# Refining a nanobody against a LuxR-type helix-turn-helix protein

The starting design was a 122-residue nanobody directed at an HTH luxR-type domain-containing protein from a marine metagenome.

Target sequence: MNYENKWVRFYSEFSRHNNAFIKAFTISNPRVSSSQFRVCAYLKAGYNTREIAEEMGLSIRSVESHRYRIRRKLKVKRAESLIMHLHGQY

Starting nanobody: QVQLQESGGGLVQAGGSLRLSCAASGTTLKDNFNGWYRQAPGKERELVAGINFLGITIYADSVKGRFTISRDNAKNTVYLQMNSLKPEDTAVYYCAVIRATDSDDDDDTDYWGQGTQVTVSS

Co-folded model of the target and the binder:
Amino acid sequence: MNYENKWVRFYSEFSRHNNAFIKAFTISNPRVSSSQFRVCAYLKAGYNTREIAEEMGLSIRSVESHRYRIRRKLKVKRAESLIMHLHGQY
Amino acid sequence: QVQLQESGGGLVQAGGSLRLSCAASGTTLKDNFNGWYRQAPGKERELVAGINFLGITIYADSVKGRFTISRDNAKNTVYLQMNSLKPEDTAVYYCAVIRATDSDDDDDTDYWGQGTQVTVSS
Repeated sequence: MNYENKWVRFYSEFSRHNNAFIKAFTISNPRVSSSQFRVCAYLKAGYNTREIAEEMGLSIRSVESHRYRIRRKLKVKRAESLIMHLHGQY
Repeated sequence: QVQLQESGGGLVQAGGSLRLSCAASGTTLKDNFNGWYRQAPGKERELVAGINFLGITIYADSVKGRFTISRDNAKNTVYLQMNSLKPEDTAVYYCAVIRATDSDDDDDTDYWGQGTQVTVSS
């Protein structure tokens, strides 16, 4: 399976319904990589860690590592989940 | 290793136009946030315009409608078209690459050009 094709199909639909999130998130967080952004977009769309791993061709451990590093980069508060942060702050 | 080469600055009369270019080597612009910053004498460096990896742009309020940032990914070059120039736009303009990495412990090394002088006379 071509993982870039999966992303392109997902993002085409995601962007139509999440334009405000995309602009706010990426402008506010210029240091977030394309890979990290994709994880955030899948999370915002309701994908869980296993589903993200399948879509991106990553191990579950790698996705968990991405999520941990994203939390630190976005300075997500200890009491707040990454998913809550993505829905609440953008 | 990473080099950002600005060009296109100079002296221009108010109401005139300039186009700044920033050619990058040693890094890929499309993967990062690319910004034009400026610093006038006695002032802090400020973001003028930026373009992110999705092609989404941002502008300082003072330049909206007059300045346009664009990027040519094939040439690894970012541009700033500056129209309707005012004396207040006089500054050294810097091209910058704000690094976007997979790491949360980025060592904070962003890349900056040497700057190009823009002088707008009345």

None of these nanobodies was made or assayed, so all structures and outcomes are predictions. Residues are numbered sequentially along each chain, without an antibody numbering scheme.

The nanobody's CDR2 laid hydrophobic side chains over a helical target surface that included Ile22, Thr26, Ile27 and Phe37. CDR1 rested on target Pro30, in the adjoining loop. The acidic CDR3 ran past that loop and met the target's basic Arg31, Arg69, Arg72 and Lys73. All replacements were in the nanobody.

## 1. p.Leu54Phe + p.Asp102Trp + p.Asp104Met

Leu54 in CDR2 lay against target Thr26 and Phe37. In CDR3, Asp102 hydrogen-bonded to target Ser33 and Gln36, while Asp104 touched target Arg69 and formed a salt bridge with Arg72.

The mutant scored far below the starting design and had no reliable binding pose. Removing negative charge beside a basic patch may have hurt, but the replacements were not assessed separately.

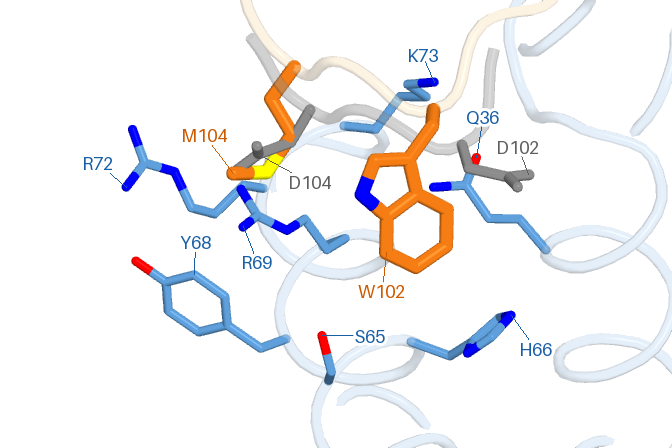
The p.Asp102Trp + p.Asp104Met sites near target Gln36, Arg69 and Arg72, with old side chains gray, new ones orange and target residues blue. Each close-up shows one of several predicted models, with close polar atoms joined by dashes; the discussion ignores those that don't recur across predictions.

## 2. p.Thr101Ser + p.Ser103Gly + p.Asp110Gln

In CDR3, Thr101 and Ser103 had backbone hydrogen bonds with target Lys73. Thr101 also bonded to the backbone of target Arg31, whose charge paired with the nanobody's Asp110.

The modelled interface deteriorated sharply, leaving no dependable placement. Glutamine cannot form a salt bridge and glycine loosens a loop, so either could have contributed.

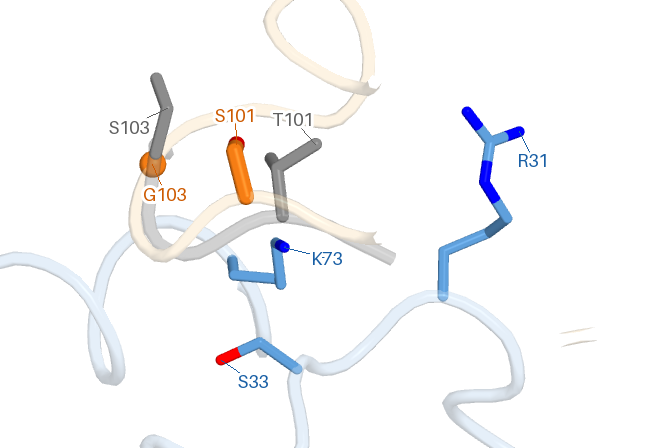
The p.Thr101Ser + p.Ser103Gly sites with target Arg31, Ser33 and Lys73.

## 3. p.Phe53Gly

The ring of Phe53 in CDR2 rested on target Ser34 and Phe37.

This mutant scored above the start and became the best design so far. Gly53 only grazed target Ser34, but neighbouring Leu54 gained contacts with target Trp7, Ser34 and Arg38. Meanwhile, Asn52 lost its hydrogen bond to target Thr26, and Ile56 left target Lys23. Removing the ring probably let CDR2 settle differently, with the neighbour's gains outweighing the losses.

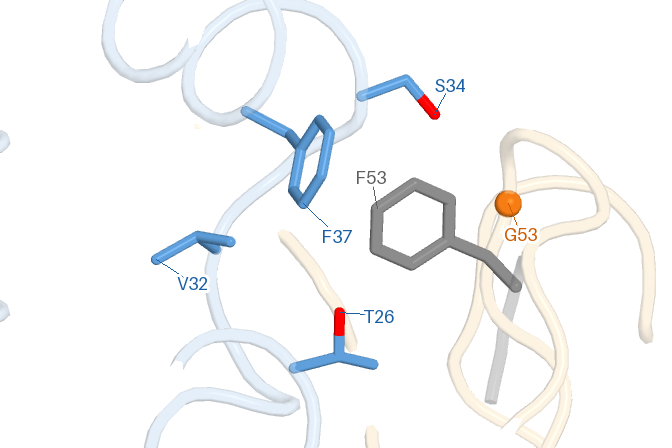
The p.Phe53Gly site with target Thr26, Ser34 and Phe37.

## 4. p.Asn52Asp + p.Ile56Leu + p.Ile58Val

Within CDR2, Asn52 now skimmed target Thr26 and Phe37, Ile56 met target Tyr11 and Phe37, and Ile58 covered target Lys23, Thr26 and Ile27.

The combination fell far below the best design so far and could not be placed with confidence. Although conservative on paper, it added charge and reshaped side chains at a largely hydrophobic patch, which may have spoiled the fit.

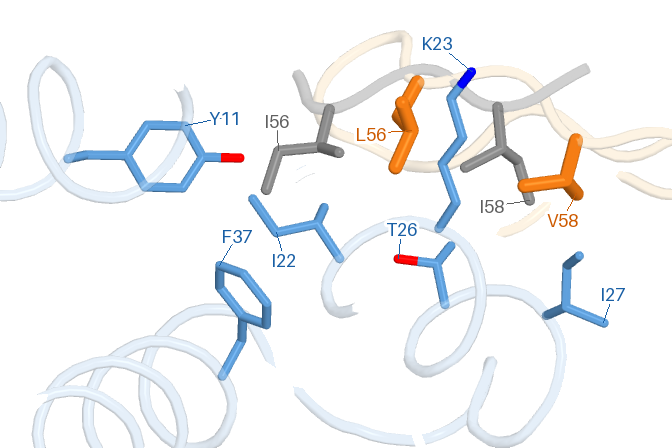
The p.Ile56Leu + p.Ile58Val sites with target Tyr11, Thr26, Ile27 and Phe37.

## 5. p.Phe33Leu

Phe33 in CDR1 lay across target Thr26 and Pro30.

With leucine, the modelled interface deteriorated greatly. Leu33 reached only target Pro30, and the nanobody's Leu54 lost target Trp7. Aromatic faces pack well against proline rings, and a smaller aliphatic group probably covered this spot poorly.

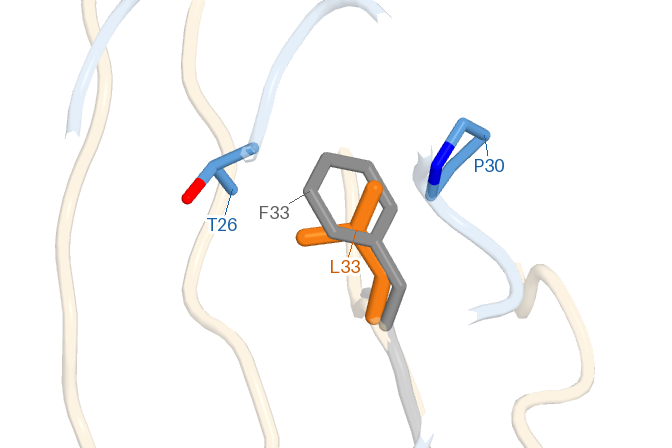
The p.Phe33Leu site with target Thr26 and Pro30.

## 6. p.Phe33Trp

The same phenyl ring over target Thr26 and Pro30 was exchanged for an indole.

The mutant scored about level with the best design so far, and Phe33 stayed. Trp33 kept both contacts, suggesting that a broad aromatic face was what mattered. Asn52 settled against target Thr26, and Leu54 again lost target Trp7, so that loss alone was unlikely to explain the leucine result.

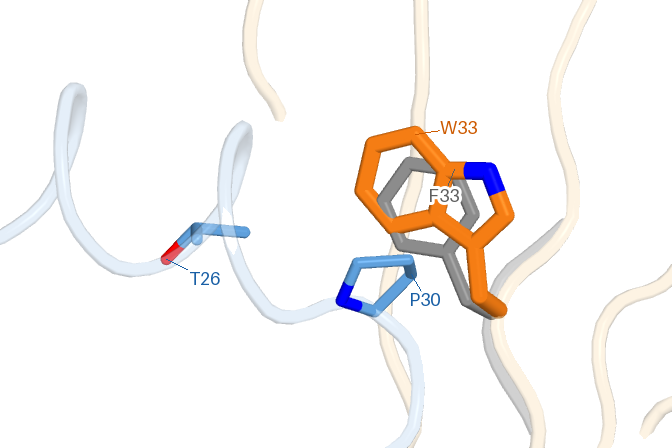
The p.Phe33Trp site with target Thr26 and Pro30.

## 7. p.Phe33Ile

Here β-branched isoleucine took the place of Phe33 against target Thr26 and Pro30.

It scored far below the best design so far, with no convincing pose. Hydrophobicity without a ring again appeared insufficient.

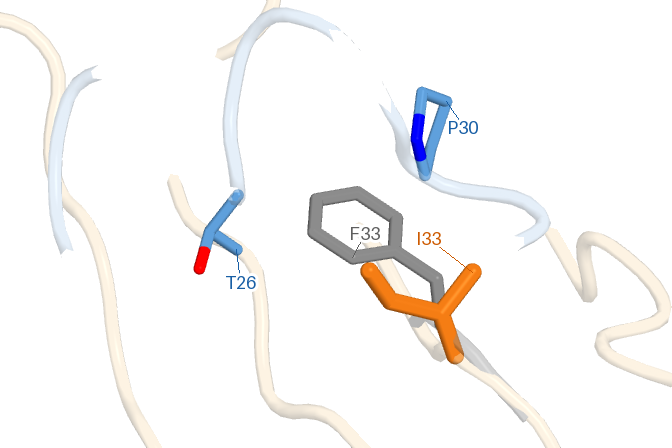
The p.Phe33Ile site with target Thr26 and Pro30.

## 8. p.Leu54Pro

Leu54 sat among target Trp7, Ser34, Phe37 and Arg38.

The modelled interface deteriorated severely, and the nanobody's position became uncertain. Proline has less reach and restricts the backbone, so it may have disturbed both the packing and the shape of CDR2.

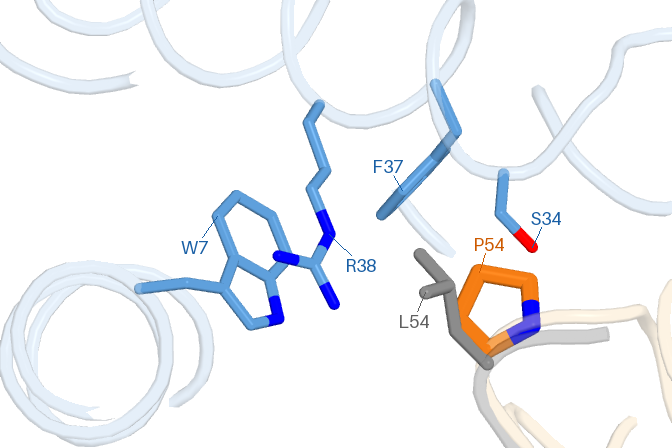
The p.Leu54Pro site with target Trp7, Ser34, Phe37 and Arg38.

## 9. p.Thr109Tyr

Thr109 in CDR3 had no persistent contact with the target.

The mutant scored above the best design so far, and Tyr109 was carried forward with Gly53. The tyrosine found no consistent partner either, so the contacts did not explain the gain.

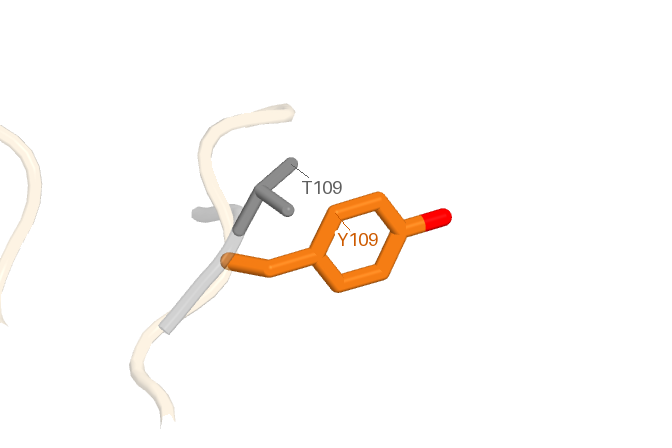
The p.Thr109Tyr site, with no target residue near enough to draw.

## 10. p.Ala100Tyr

Ala100 in CDR3 was tucked against target Arg31.

Tyrosine put the mutant far below the best design so far, and no trustworthy pose emerged. Its ring may have been too bulky where CDR3 passed the target loop.

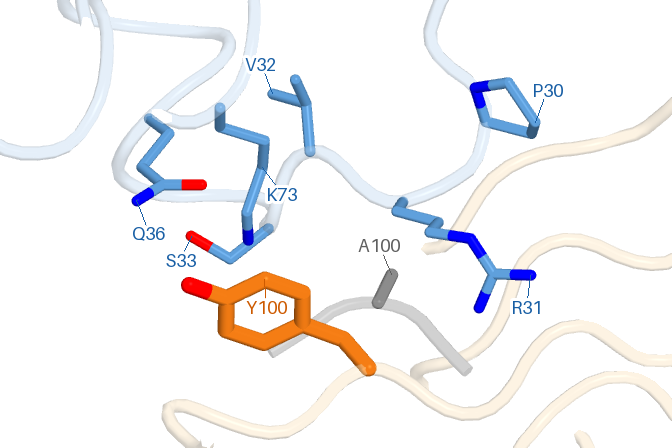
The p.Ala100Tyr mutant laid onto the earlier design's pose, near target Arg31, Val32, Gln36 and Lys73.

## 11. p.Ala100Pro

Ala100, beside target Arg31, was next changed to proline.

The modelled interface deteriorated steeply and lacked a well-defined arrangement. Since proline is compact, backbone geometry probably mattered here as well as size.

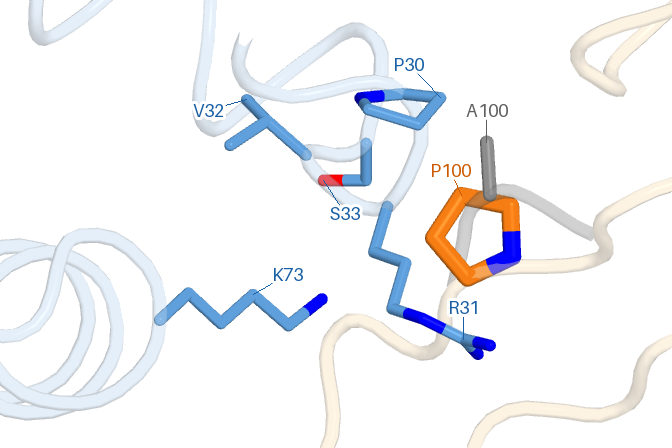
The p.Ala100Pro site with target Pro30, Arg31 and Val32.

## 12. p.Phe33Leu

Leucine replaced Phe33 over target Thr26 and Pro30, this time in the design carrying Tyr109.

The result was far below the best design so far. As before, Leu33 kept only target Pro30, and Leu54 lost target Trp7. The nanobody's Lys64 also approached target Lys23, possibly adding repulsion, though the missing ring remained the likelier common cause.

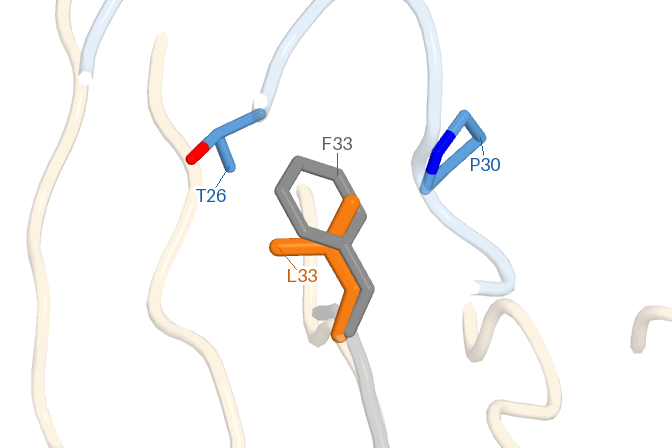
The p.Phe33Leu site beside target Thr26 and Pro30.

## 13. p.Ala100Thr

Threonine added a hydroxyl and a methyl group where Ala100 met target Arg31.

The mutant scored below the best design so far, though less drastically than with tyrosine or proline. Thr100 touched both target Arg31 and Val32, so an added contact did not guarantee improvement. Its branch may have crowded a space better suited to alanine.

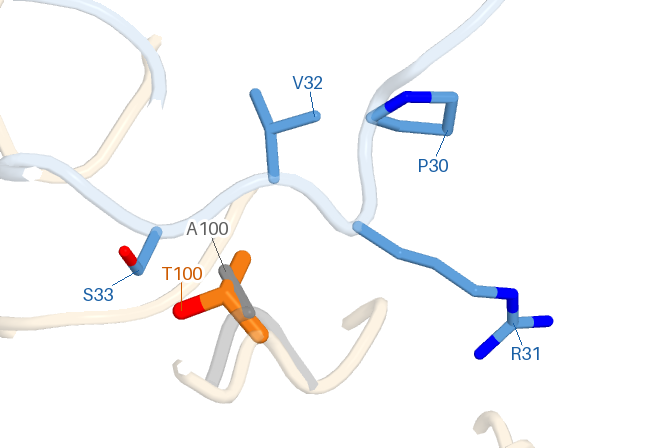
The p.Ala100Thr site with target Arg31 and Val32.

## 14. p.Phe33Glu

Glutamate brought a negative charge to where Phe33 covered target Thr26 and Pro30.

A large deterioration of the modelled interface followed, with no credible pose. This fitted the apparent need for an aromatic ring, and neither target residue offered a complementary charge.

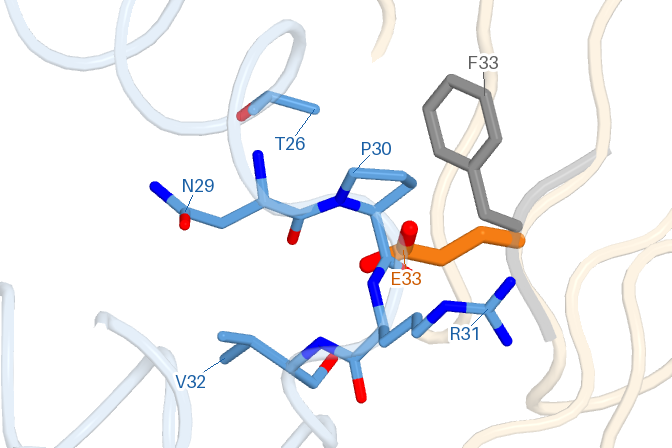
The p.Phe33Glu mutant laid onto the earlier design's pose, near target Thr26, Asn29 and Pro30.

## 15. p.Arg99Ser + p.Asp102Tyr + p.Ser103His

In CDR3, Arg99 brushed target Arg31, Asp102 hydrogen-bonded to target Ser33 and Gln36, and Ser103 had a backbone hydrogen bond with target Lys73.

The modelled interface improved, and all three replacements were kept. Ser99 hydrogen-bonded to target Arg31. Tyr102 gave up the bond to target Ser33, retained the backbone bond with Gln36, and lay against target Gln36, His66 and Arg69. His103 lost the bond to target Lys73 and only lightly touched Arg69. Target Arg31 also gained packing from the nanobody's Asp108 and a backbone hydrogen bond with its Tyr109.

Removing a positive charge near target Arg31 and adding aromatic packing were both plausible benefits, but no single replacement could be credited.

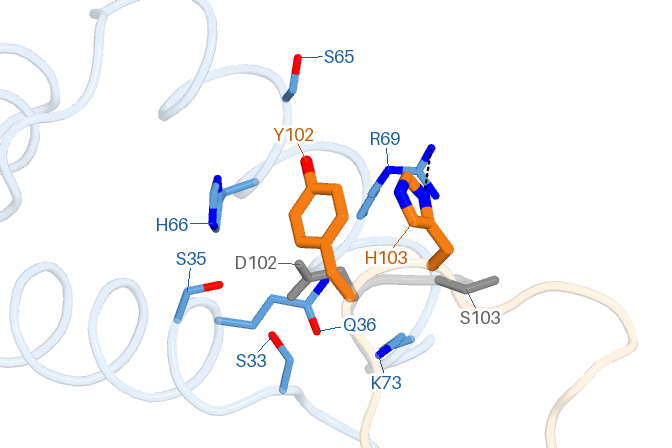
The p.Asp102Tyr + p.Ser103His sites with target Gln36, His66, Arg69 and Lys73.

## 16. p.Tyr59Val

Tyr59 in CDR2 had a backbone hydrogen bond with target Lys23.

The modelled interface was essentially unchanged, and Tyr59 stayed. Valine preserved the bond, probably because it did not depend on this side chain.

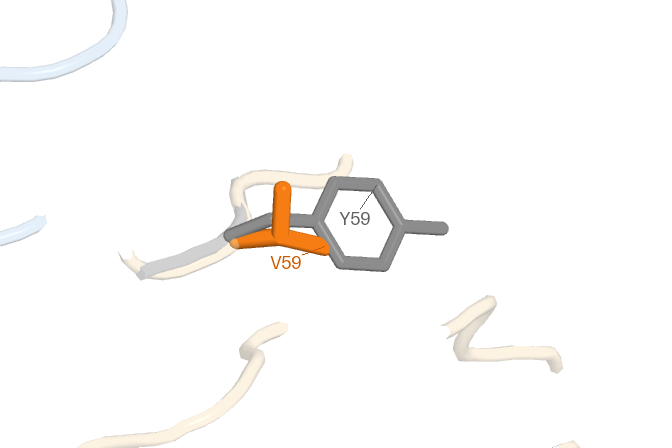
The p.Tyr59Val site, with no target residue near enough to draw.

## The final design and what the target favors

The best design overall carried p.Phe53Gly + p.Arg99Ser + p.Asp102Tyr + p.Ser103His + p.Thr109Tyr. It scored far above the start, with a confidently predicted interface.

Final nanobody: QVQLQESGGGLVQAGGSLRLSCAASGTTLKDNFNGWYRQAPGKERELVAGINGLGITIYADSVKGRFTISRDNAKNTVYLQMNSLKPEDTAVYYCAVISATYHDDDDDYDYWGQGTQVTVSS

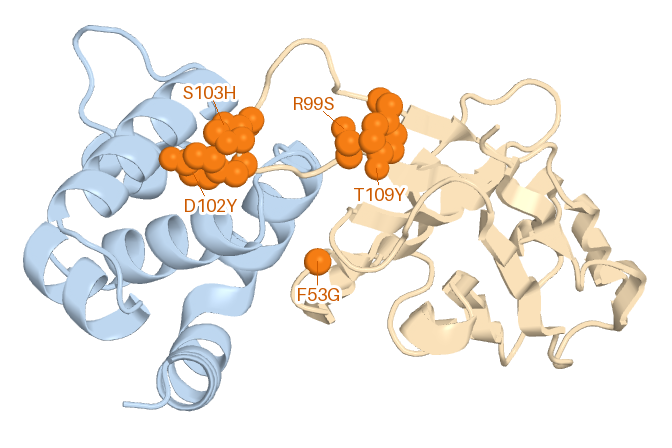
The whole final complex, with the target pale blue, the nanobody pale orange and side chains that differ from the start as orange spheres.

The predictions favored an aromatic residue at nanobody position 33, covering target Thr26 and Pro30. In CDR2, they favored glycine at 53 beside hydrophobic Leu54, Ile56 and Ile58, which spanned the target surface around Trp7, Tyr11, Ile27 and Phe37. Framework Asp61 added a salt bridge to target Lys23.

In CDR3, the favored design surrounded target Arg31 with hydrophobic Ile98, polar Ser99, small Ala100 and acidic Asp110. Aromatic Tyr102 lay against target Gln36, His66 and Arg69, and acidic Asp104 paired with target Arg69 and Arg72. Ser99, Tyr102 and His103 were supported only as a set, whereas Tyr109 helped on its own.

The predictions argued against leucine, isoleucine or glutamate at nanobody position 33, proline at 54 or 100, and larger residues at 100. They also disfavored removing the acids at 104 and 110 or reshaping positions 52, 56 and 58, although that evidence came only from combined replacements.